# Mutating a nanobody against a DUF4926 protein

The target is a DUF4926 domain-containing protein from Chloroflexota, possibly a single domain of it. Its site is a set of beta strands and adjoining loops that mixes hydrophobic and charged side chains.

Target sequence: MINEDEVFYQVSFVVVGSPHPGAIMSVDKRPAVGEIVRFGGENFEVLEVQELTPVTGNFGFLHVTCRRAEPS

Starting nanobody: QVQLQESGGGLVQPGGSLRLSCAASGDTFSKLQFGWYRQAPGHQRELVAVKSSAGRTAYTESVKGRFTISRDNARKMVYLQMNSLKPEDTAVYYCNAVLIFNTSRVVEFEQYWGQGTQVTVSS

Here is the predicted structure of the unmutated complex.
């Protein structure tokens, strides 16, 4: 049985405009376009969220494009 | 700073059971999301089970109904109960933790891994 409270996303964060290696992790909430996320001690703005496959079982697989965010 | 240490792996016959344990250090245990991943020889590491800090769980389809992730906040322990084990469950199992905290403007992620514990299911 699947319900929305048990869906997790395997997220690949891909950083554009920078040689940053990005990140891969599981999260229980879909990242949103325009949201600021922080990993590796740096801030990134989410530019695009692409679902690479339909949700199967309790997991979705997301490719999230982001760029380094100010303040710098 | 979070350190994770797994234990409880071993050799078991098909149909058997094992309980994996993961001891977590640090003062942030109650805020961590925990997961168990596994990696079989010649395969990529795959997510098996995850439990959020709020207690929500999810399992990969091949283990639903057989595996249960749980946590004990008082003892700072995470468990994976594995029942009805099959040869395809043979793998190194890794404990994973993600610290997720939100401000009004930023969602921050910190990720941690254990060293792994071997589970072998053979007839």
């Amino acid at each position: 049985m699947i319900n929305e409270d048990e869906v997790f996303y395997q997220v690949s964060f891909v950083v554009v405009g920078s040689p940053h290696p990005g990140a891969i992790m599981s999260v229980d909430k879909r990242p949103a376009v325009g949201e600021i996320v922080r990993f590796g001690g740096e801030n990134f703005e989410v530019l695009e969220v692409q679902e690479l496959t339909p949700v199967t079982g309790n997991f979705g697989f997301l490719h999230v494009t982001c760029r380094r965010a100010e303040p710098s | 700073q979070v350190q994770l240490q797994e234990s409880g792996g071993g050799l078991v016959q098909p149909g058997g059971s094992l309980r994996l344990s993961c001891a977590a250090s640090g003062d942030t245990f109650s805020k961590l999301q925990f997961g168990w991943y596994r990696q079989a020889p010649g395969h990529q590491r795959e997510l098996v089970a995850v439990k959020s800090s709020a207690g929500r769980t999810a399992y990969t389809e091949s283990v639903k109904g057989r595996f249960t992730i749980s946590r004990d906040n008082a003892r700072k322990m995470v468990y994976l109960q594995m029942n009805s084990l099959k040869p395809e469950d043979t793998a190194v199992y890794y404990c994973n933790a993600v610290l997720i905290f939100n401000t009004s403007r930023v969602v921050e992620f910190e990720q941690y891994w254990g060293q792994g514990t071997q589970v072998t299911v053979s007839s």

Numbering is sequential along each chain and follows no antibody scheme. Residues belong to the binder unless marked as the target's. All structures and binding outcomes here are computed, and none has been tested experimentally.

Initially, Val107 and Phe109 in the CDR3 loop pair backbone to backbone with the target strand carrying Ile36 and Arg38. CDR2 rests against target Phe8 and Phe59, while framework Tyr37 hydrogen-bonds to target Ser26.

## Tyr59Met, Ile100Val and Phe109Leu

Tyr59 grazes target Asn58 and Phe59, Ile100 grazes target Val27, and Phe109 sits against target Phe13, Met25, Val27 and Val37. Would methionine, valine and leucine, respectively, hurt the binder's grip?

No, predicted binding holds about steady, and the starting design stays. Leu109 keeps the backbone bond and target Phe13 and Met25 but loses both valines, while Val100 has no steady contact and Met59 remains peripheral. A smaller hydrophobic residue seems tolerable at 109.

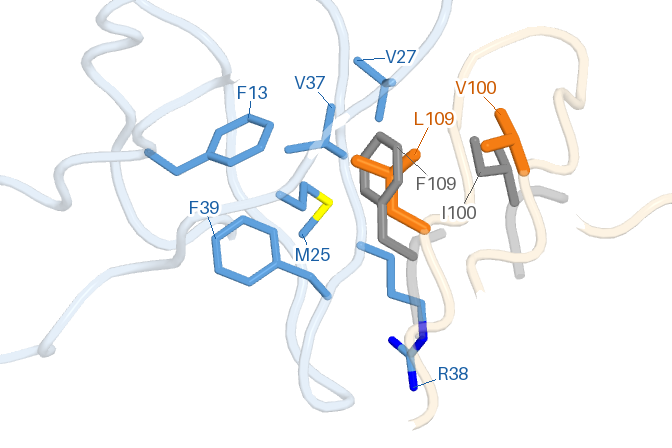
Phe109Leu and Ile100Val, old side chains gray and new ones orange, with target Phe13, Met25, Val27 and Val37 in blue. Each close-up shows one of several predicted models, with close polar atoms joined by dashes; the description keeps to bonds found in a majority of the models.

## Val106Tyr

Val106 lies against target Ile36 and Arg38. Does tyrosine give better affinity?

Yes, predicted affinity is better, and Val106Tyr is carried forward. Tyrosine touches the same residues, and its broad ring may cover them more fully. A hydrogen bond from Lys64 to target Asn58 disappears without preventing the gain.

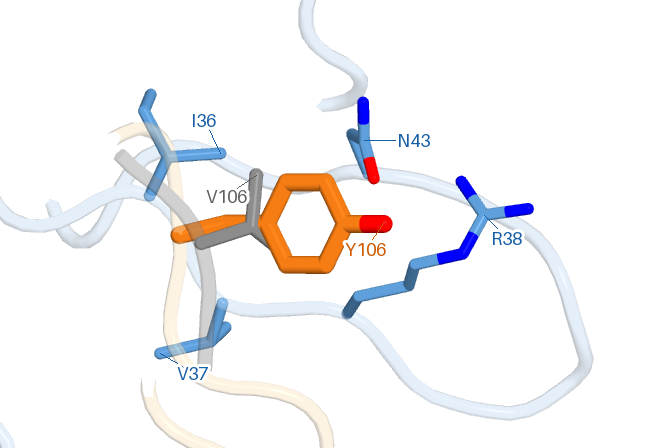
Val106Tyr with target Ile36, Val37, Arg38 and Asn43.

## Arg105Phe

Arg105 only brushes target Ile36. Should a variant with phenylalanine here bind worse than the best design so far?

No, it is expected to bind about equally, and it is not kept. The ring also only brushes target Ile36, so exchanging charge for hydrophobic surface probably changes little at the interface.

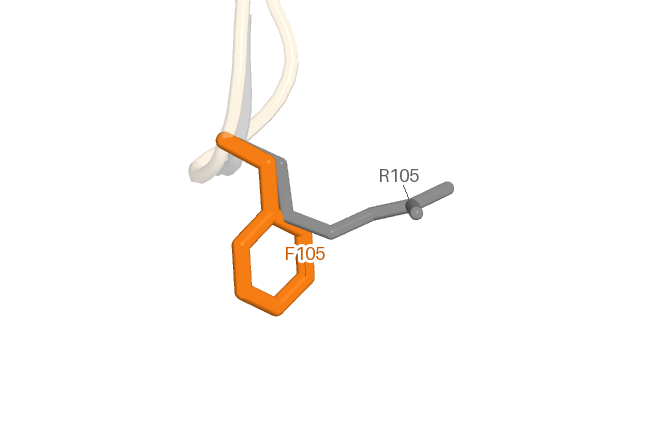
Arg105Phe, with no target residue close enough to draw.

## Thr57Phe

Thr57, in CDR2, makes marginal contact with target Phe8 and Asn58. How does phenylalanine rate as a replacement?

Most likely neutral for predicted binding, so threonine stays. Phe57 meets target Asn3, Glu4 and Asp5 and forms backbone hydrogen bonds with target Glu4 and Glu6. These added contacts leave the lack of gain unexplained.

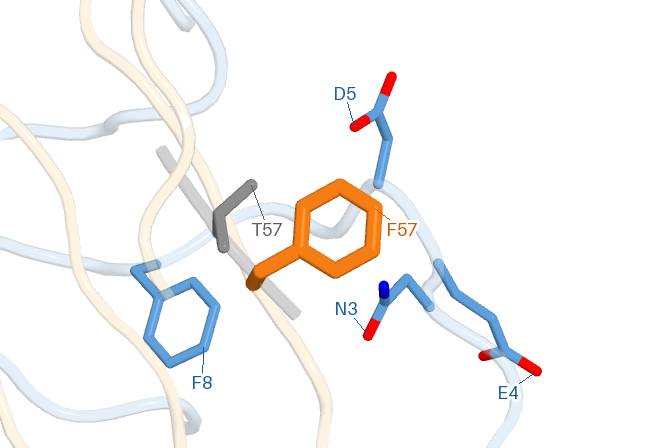
Thr57Phe with target Asn3, Glu4, Asp5 and Phe8.

## Tyr59Lys, Ile100Leu and Glu108Tyr

Tyr59 grazes target Phe59, Ile100 now rests on target Val27, and Glu108 forms a salt bridge with target Arg38. What happens to binding with all three mutations?

It is predicted to fall sharply, and the variant is dropped. No reliable bound arrangement emerges, so there are no contacts to inspect. Losing the negative charge beside target Arg38 could contribute, but the mutations cannot be separated.

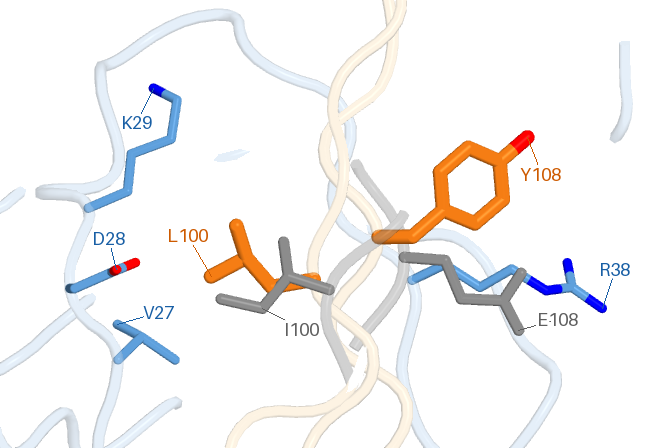
Ile100Leu and Glu108Tyr with target Val27, Asp28, Lys29 and Arg38.

## Ser52Pro

Ser52, in CDR2, lies against target Phe8. Is the proline variant worth synthesizing for tighter binding?

No, it is predicted to bind far worse, and serine stays. The variant cannot be placed on the target with confidence. Proline restricts the backbone and removes its amide hydrogen, which may distort CDR2.

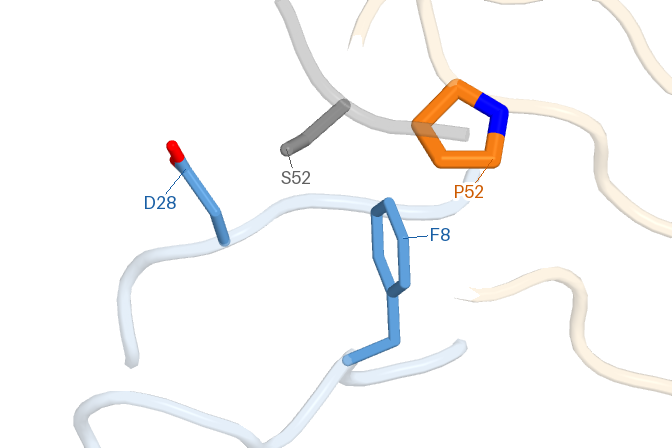
Ser52Pro with target Phe8 and Asp28.

## Ala58Val, Tyr106Phe and Gln111Asn

Ala58 nestles against target Phe8, Asn58 and Phe59. Tyr106 covers target Ile36 and Arg38, and Gln111 hydrogen-bonds to the backbone of target Ile24. Would these conservative mutations hurt the binder's grip?

Yes, they weaken modelled binding and are discarded. Each new residue keeps its partners, and Asn111 adds target Met25, but Val50 loses target Phe59 and Phe109 loses target Phe13. The bulkier Val58 or shorter Asn111 may shift the binder, though the missing hydroxyl at 106 could also matter.

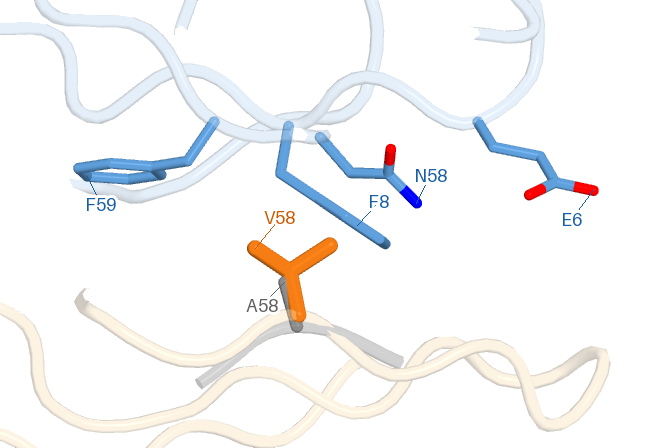
Ala58Val with target Glu6, Phe8, Asn58 and Phe59.

## Tyr106Phe, Glu108Asp and Phe109Asp

Tyr106 and Glu108 both touch target Arg38, while Phe109 covers the hydrophobic patch around target Met25. Does this variant have better affinity than the best design so far?

No, computed affinity is far poorer, and it is set aside. Its position on the target is uncertain. Asp109 is a plausible cause, since burying a charge among nonpolar side chains is costly, but it is not tested alone.

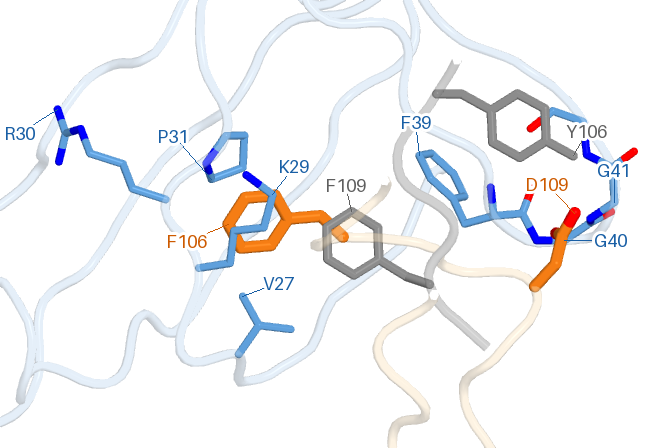
Phe109Asp and Tyr106Phe, laid onto the earlier design's pose, with target Val27, Lys29, Pro31 and Phe39.

## Tyr106Thr, Glu108Tyr and Phe109Ile

This trial replaces the ring on target Ile36, the salt bridge to target Arg38 and the ring on the hydrophobic patch. Should the variant bind worse than the best design so far?

Yes, far worse by prediction, so it is not kept. No dependable complex is available to explain why. It shares Glu108Tyr with an earlier steep loss, which casts suspicion on that mutation without isolating it.

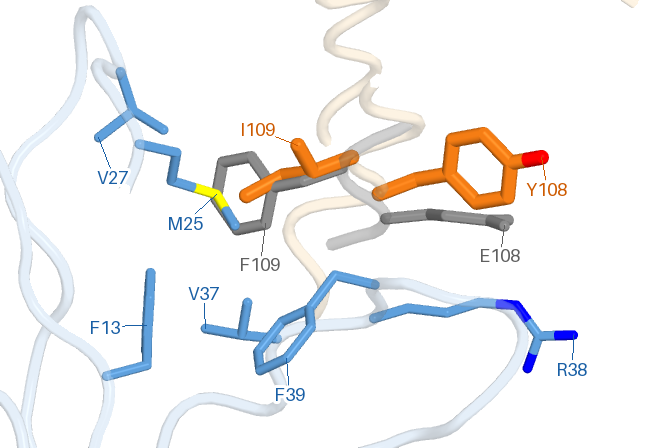
Phe109Ile and Glu108Tyr with target Phe13, Met25, Val27, Val37 and Arg38.

## Ser104Gly, Tyr106Thr and Phe109Tyr

Ser104 has no lasting target contact, Tyr106 lies on target Ile36 and Arg38, and Phe109 occupies the hydrophobic patch. How does this combination rate?

Most likely beneficial: predicted binding improves, making this the best design so far. Tyr109 keeps all the phenylalanine's partners, Thr106 adds target Val37, and Gly104 stays off the target. Threonine's preference for strands may suit the backbone pairing, though no single mutation can take credit. Glu108 loses its salt bridge, so that bond appears dispensable.

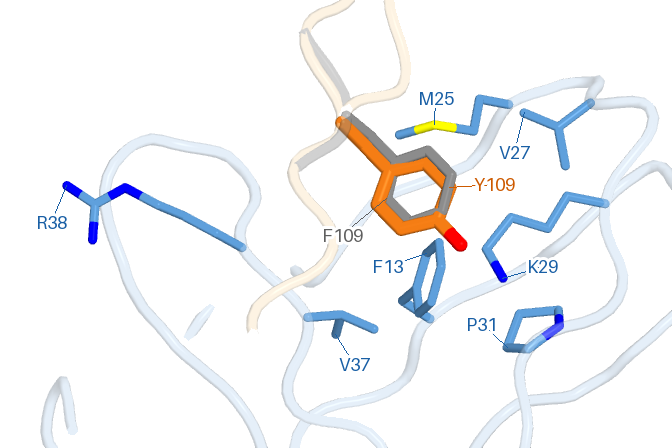
Phe109Tyr with target Phe13, Met25, Val27, Lys29, Pro31 and Val37.

## Gln111Phe

Gln111 hydrogen-bonds to the backbone of target Ile24. What happens to binding with phenylalanine here?

Modelled binding drops steeply, and glutamine stays. Phe111 leans on target Met25, but the hydrogen bond is gone, and Ile100 and Val107 lose target Lys29. The target backbone probably needs a polar partner here, and the return of the Glu108 salt bridge does not compensate.

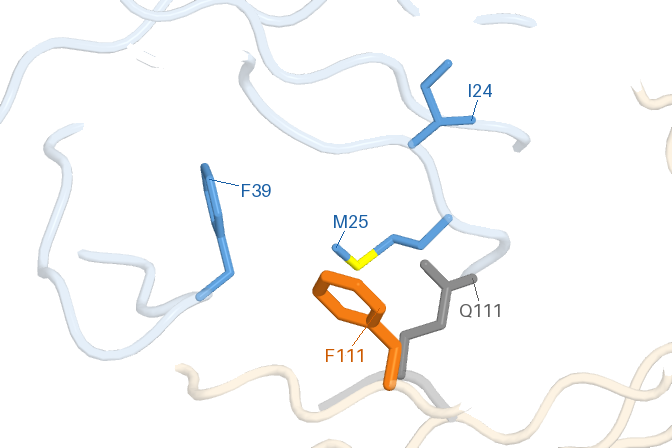
Gln111Phe with target Ile24, Met25 and Phe39.

## Arg105Gln, Thr106Pro and Glu108Asp

Arg105 brushes target Ile36, Thr106 spans target Ile36 to Arg38, and Glu108 touches target Arg38. Is this variant worth making for tighter binding?

No, it is expected to bind far worse and is dropped. Yet Gln105 hydrogen-bonds to the backbone of target Ile36, Pro106 adds target Asn43, and Asp108 forms a salt bridge with target Arg38. The contacts do not explain the loss; strain from proline beside the paired strand is one possibility.

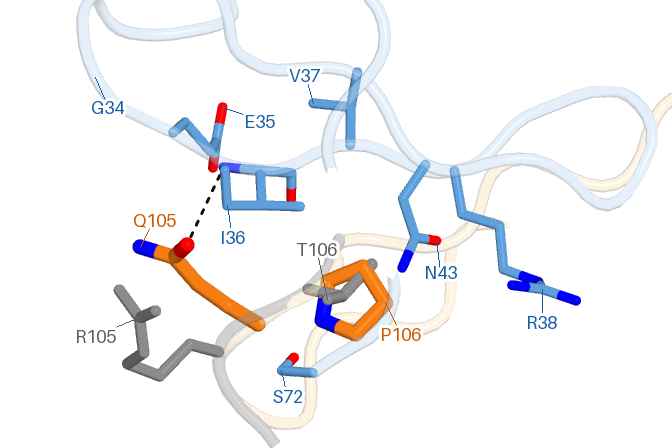
Thr106Pro and Arg105Gln with target Glu35, Ile36, Val37, Arg38 and Asn43.

## Thr106Lys

Thr106 rests on target Ile36, Val37 and Arg38. Would lysine hurt the binder's grip?

Yes, predicted binding weakens, so threonine stays. Lys106 gains a hydrogen bond to target Asn43 but loses target Val37 and brings its positive charge near target Arg38. Repulsion and lost packing, including Ile100 on target Val27, probably outweigh the new bond.

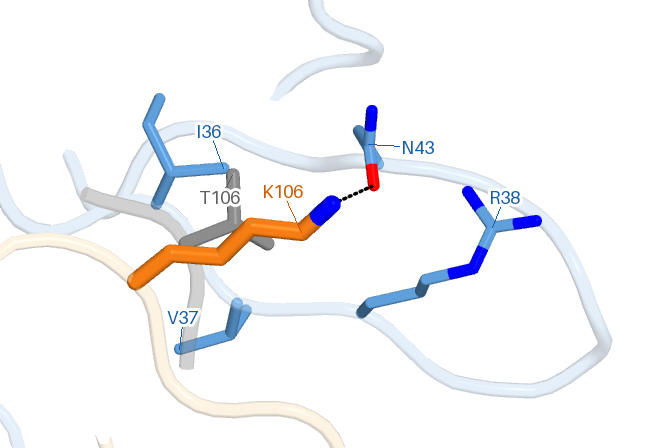
Thr106Lys with target Ile36, Val37, Arg38 and Asn43.

## Ser30Arg, Gln33Ile and Ala58Gly

In CDR1, Ser30 has no steady target contact, and Gln33 now hydrogen-bonds to the backbone of target Asp28. Ala58 meets target Phe8, Asn58 and Phe59. Do these mutations give better affinity than the best design so far has?

Yes, computed affinity improves, and all three are carried forward. Ile33 trades the hydrogen bond for contact with target Val27, and Val98 gains target Met25. Gly58 only skims its neighbours, while Arg30 stays off the target. Wider hydrophobic coverage or relief of crowding at 58 could explain the gain, but neither is isolated.

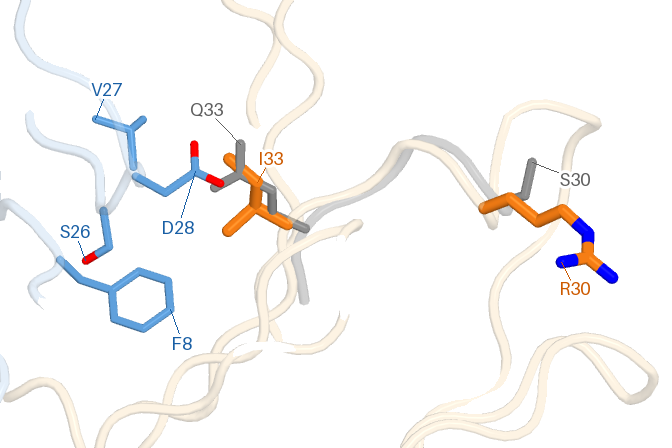
Gln33Ile and Ser30Arg with target Phe8, Ser26, Val27 and Asp28.

## Leu32Ser, Ser52Asn and Val107Ile

Leu32 makes no lasting target contact, and Ser52 touches target Phe8. Val107 lies on target Glu35 and pairs with the backbone of target Ile36 and Arg38. Should this variant bind worse than the best design so far?

No, predicted binding is about the same, and the variant is not adopted. Asn52 keeps target Phe8 and adds a hydrogen bond to target Asp28, Ile107 preserves the valine's contacts, and Ser32 remains uninvolved. The new bond may merely replace one to water.

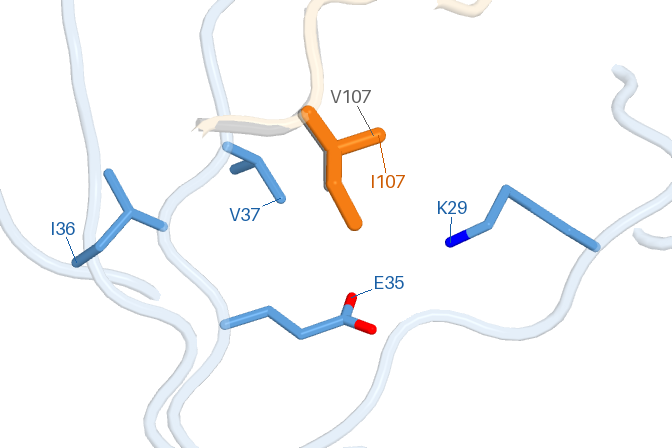
Val107Ile with target Lys29, Glu35, Ile36 and Val37.

## Ser52Asn, Val98Leu and Arg105Gly

Ser52 touches target Phe8, Val98 rests on target Met25, and Arg105 grazes target Ile36. How do these mutations rate?

Most likely neutral for modelled binding, so they are not kept. Asn52 again bonds to target Asp28, and Gly105 stays peripheral. Leu98 reaches target Val27 while Ile33 loses it, suggesting that one contact simply replaces another.

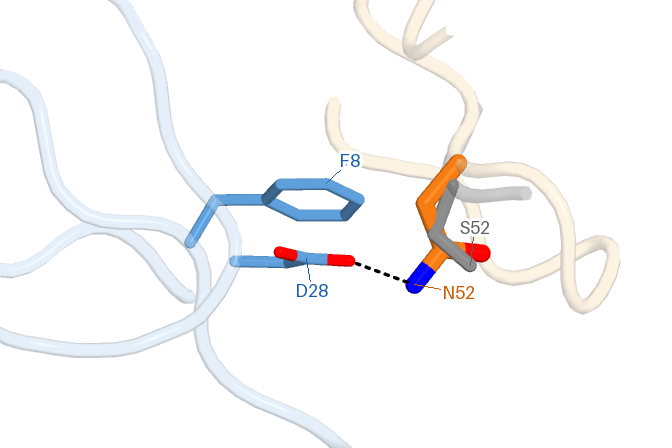
Ser52Asn with target Phe8 and Asp28.

## What the predictions favor

The best design overall comes from the Ser30Arg, Gln33Ile and Ala58Gly trial. Relative to the start it also carries Ser104Gly, Val106Thr and Phe109Tyr, and it is predicted to bind far better, with a confidently modelled interface.

Final sequence: QVQLQESGGGLVQPGGSLRLSCAASGDTFRKLIFGWYRQAPGHQRELVAVKSSAGRTGYTESVKGRFTISRDNARKMVYLQMNSLKPEDTAVYYCNAVLIFNTGRTVEYEQYWGQGTQVTVSS

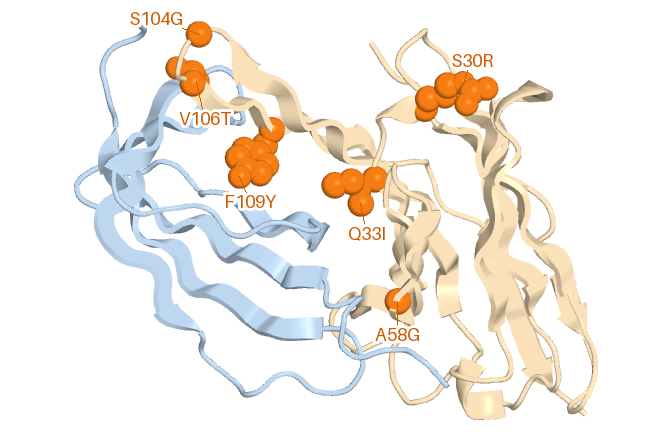
The whole final complex, target pale blue and binder pale orange, with side chains that differ from the start as orange spheres.

The predictions favor a CDR3 whose backbone at 107 and 109 pairs with target Ile36 and Arg38. Position 109 suits an aromatic ring over target Phe13, Met25, Val27 and Val37, although leucine appears tolerated. Nonpolar side chains at 33, 98 and 100 extend that coverage. Position 106 suits uncharged tyrosine or threonine, and 111 suits glutamine bonding to the backbone of target Ile24. Glutamate is the safest choice at 108: its salt bridge seems optional, but every variant replacing it, always alongside other mutations, fares far worse.

Around target Phe8 and Phe59, the favored design keeps hydrophobic Leu47 and Val50 with small residues at 52 and 58. Tyr37 bonds to target Ser26, and Arg56 forms a salt bridge with target Asp28.

The predictions argue against proline at 52, lysine at 106 and phenylalanine at 111, and less certainly against proline at 106 or aspartate at 109. They favor preserving backbone hydrogen bonds and hydrophobic coverage over simply adding contacts at the rim.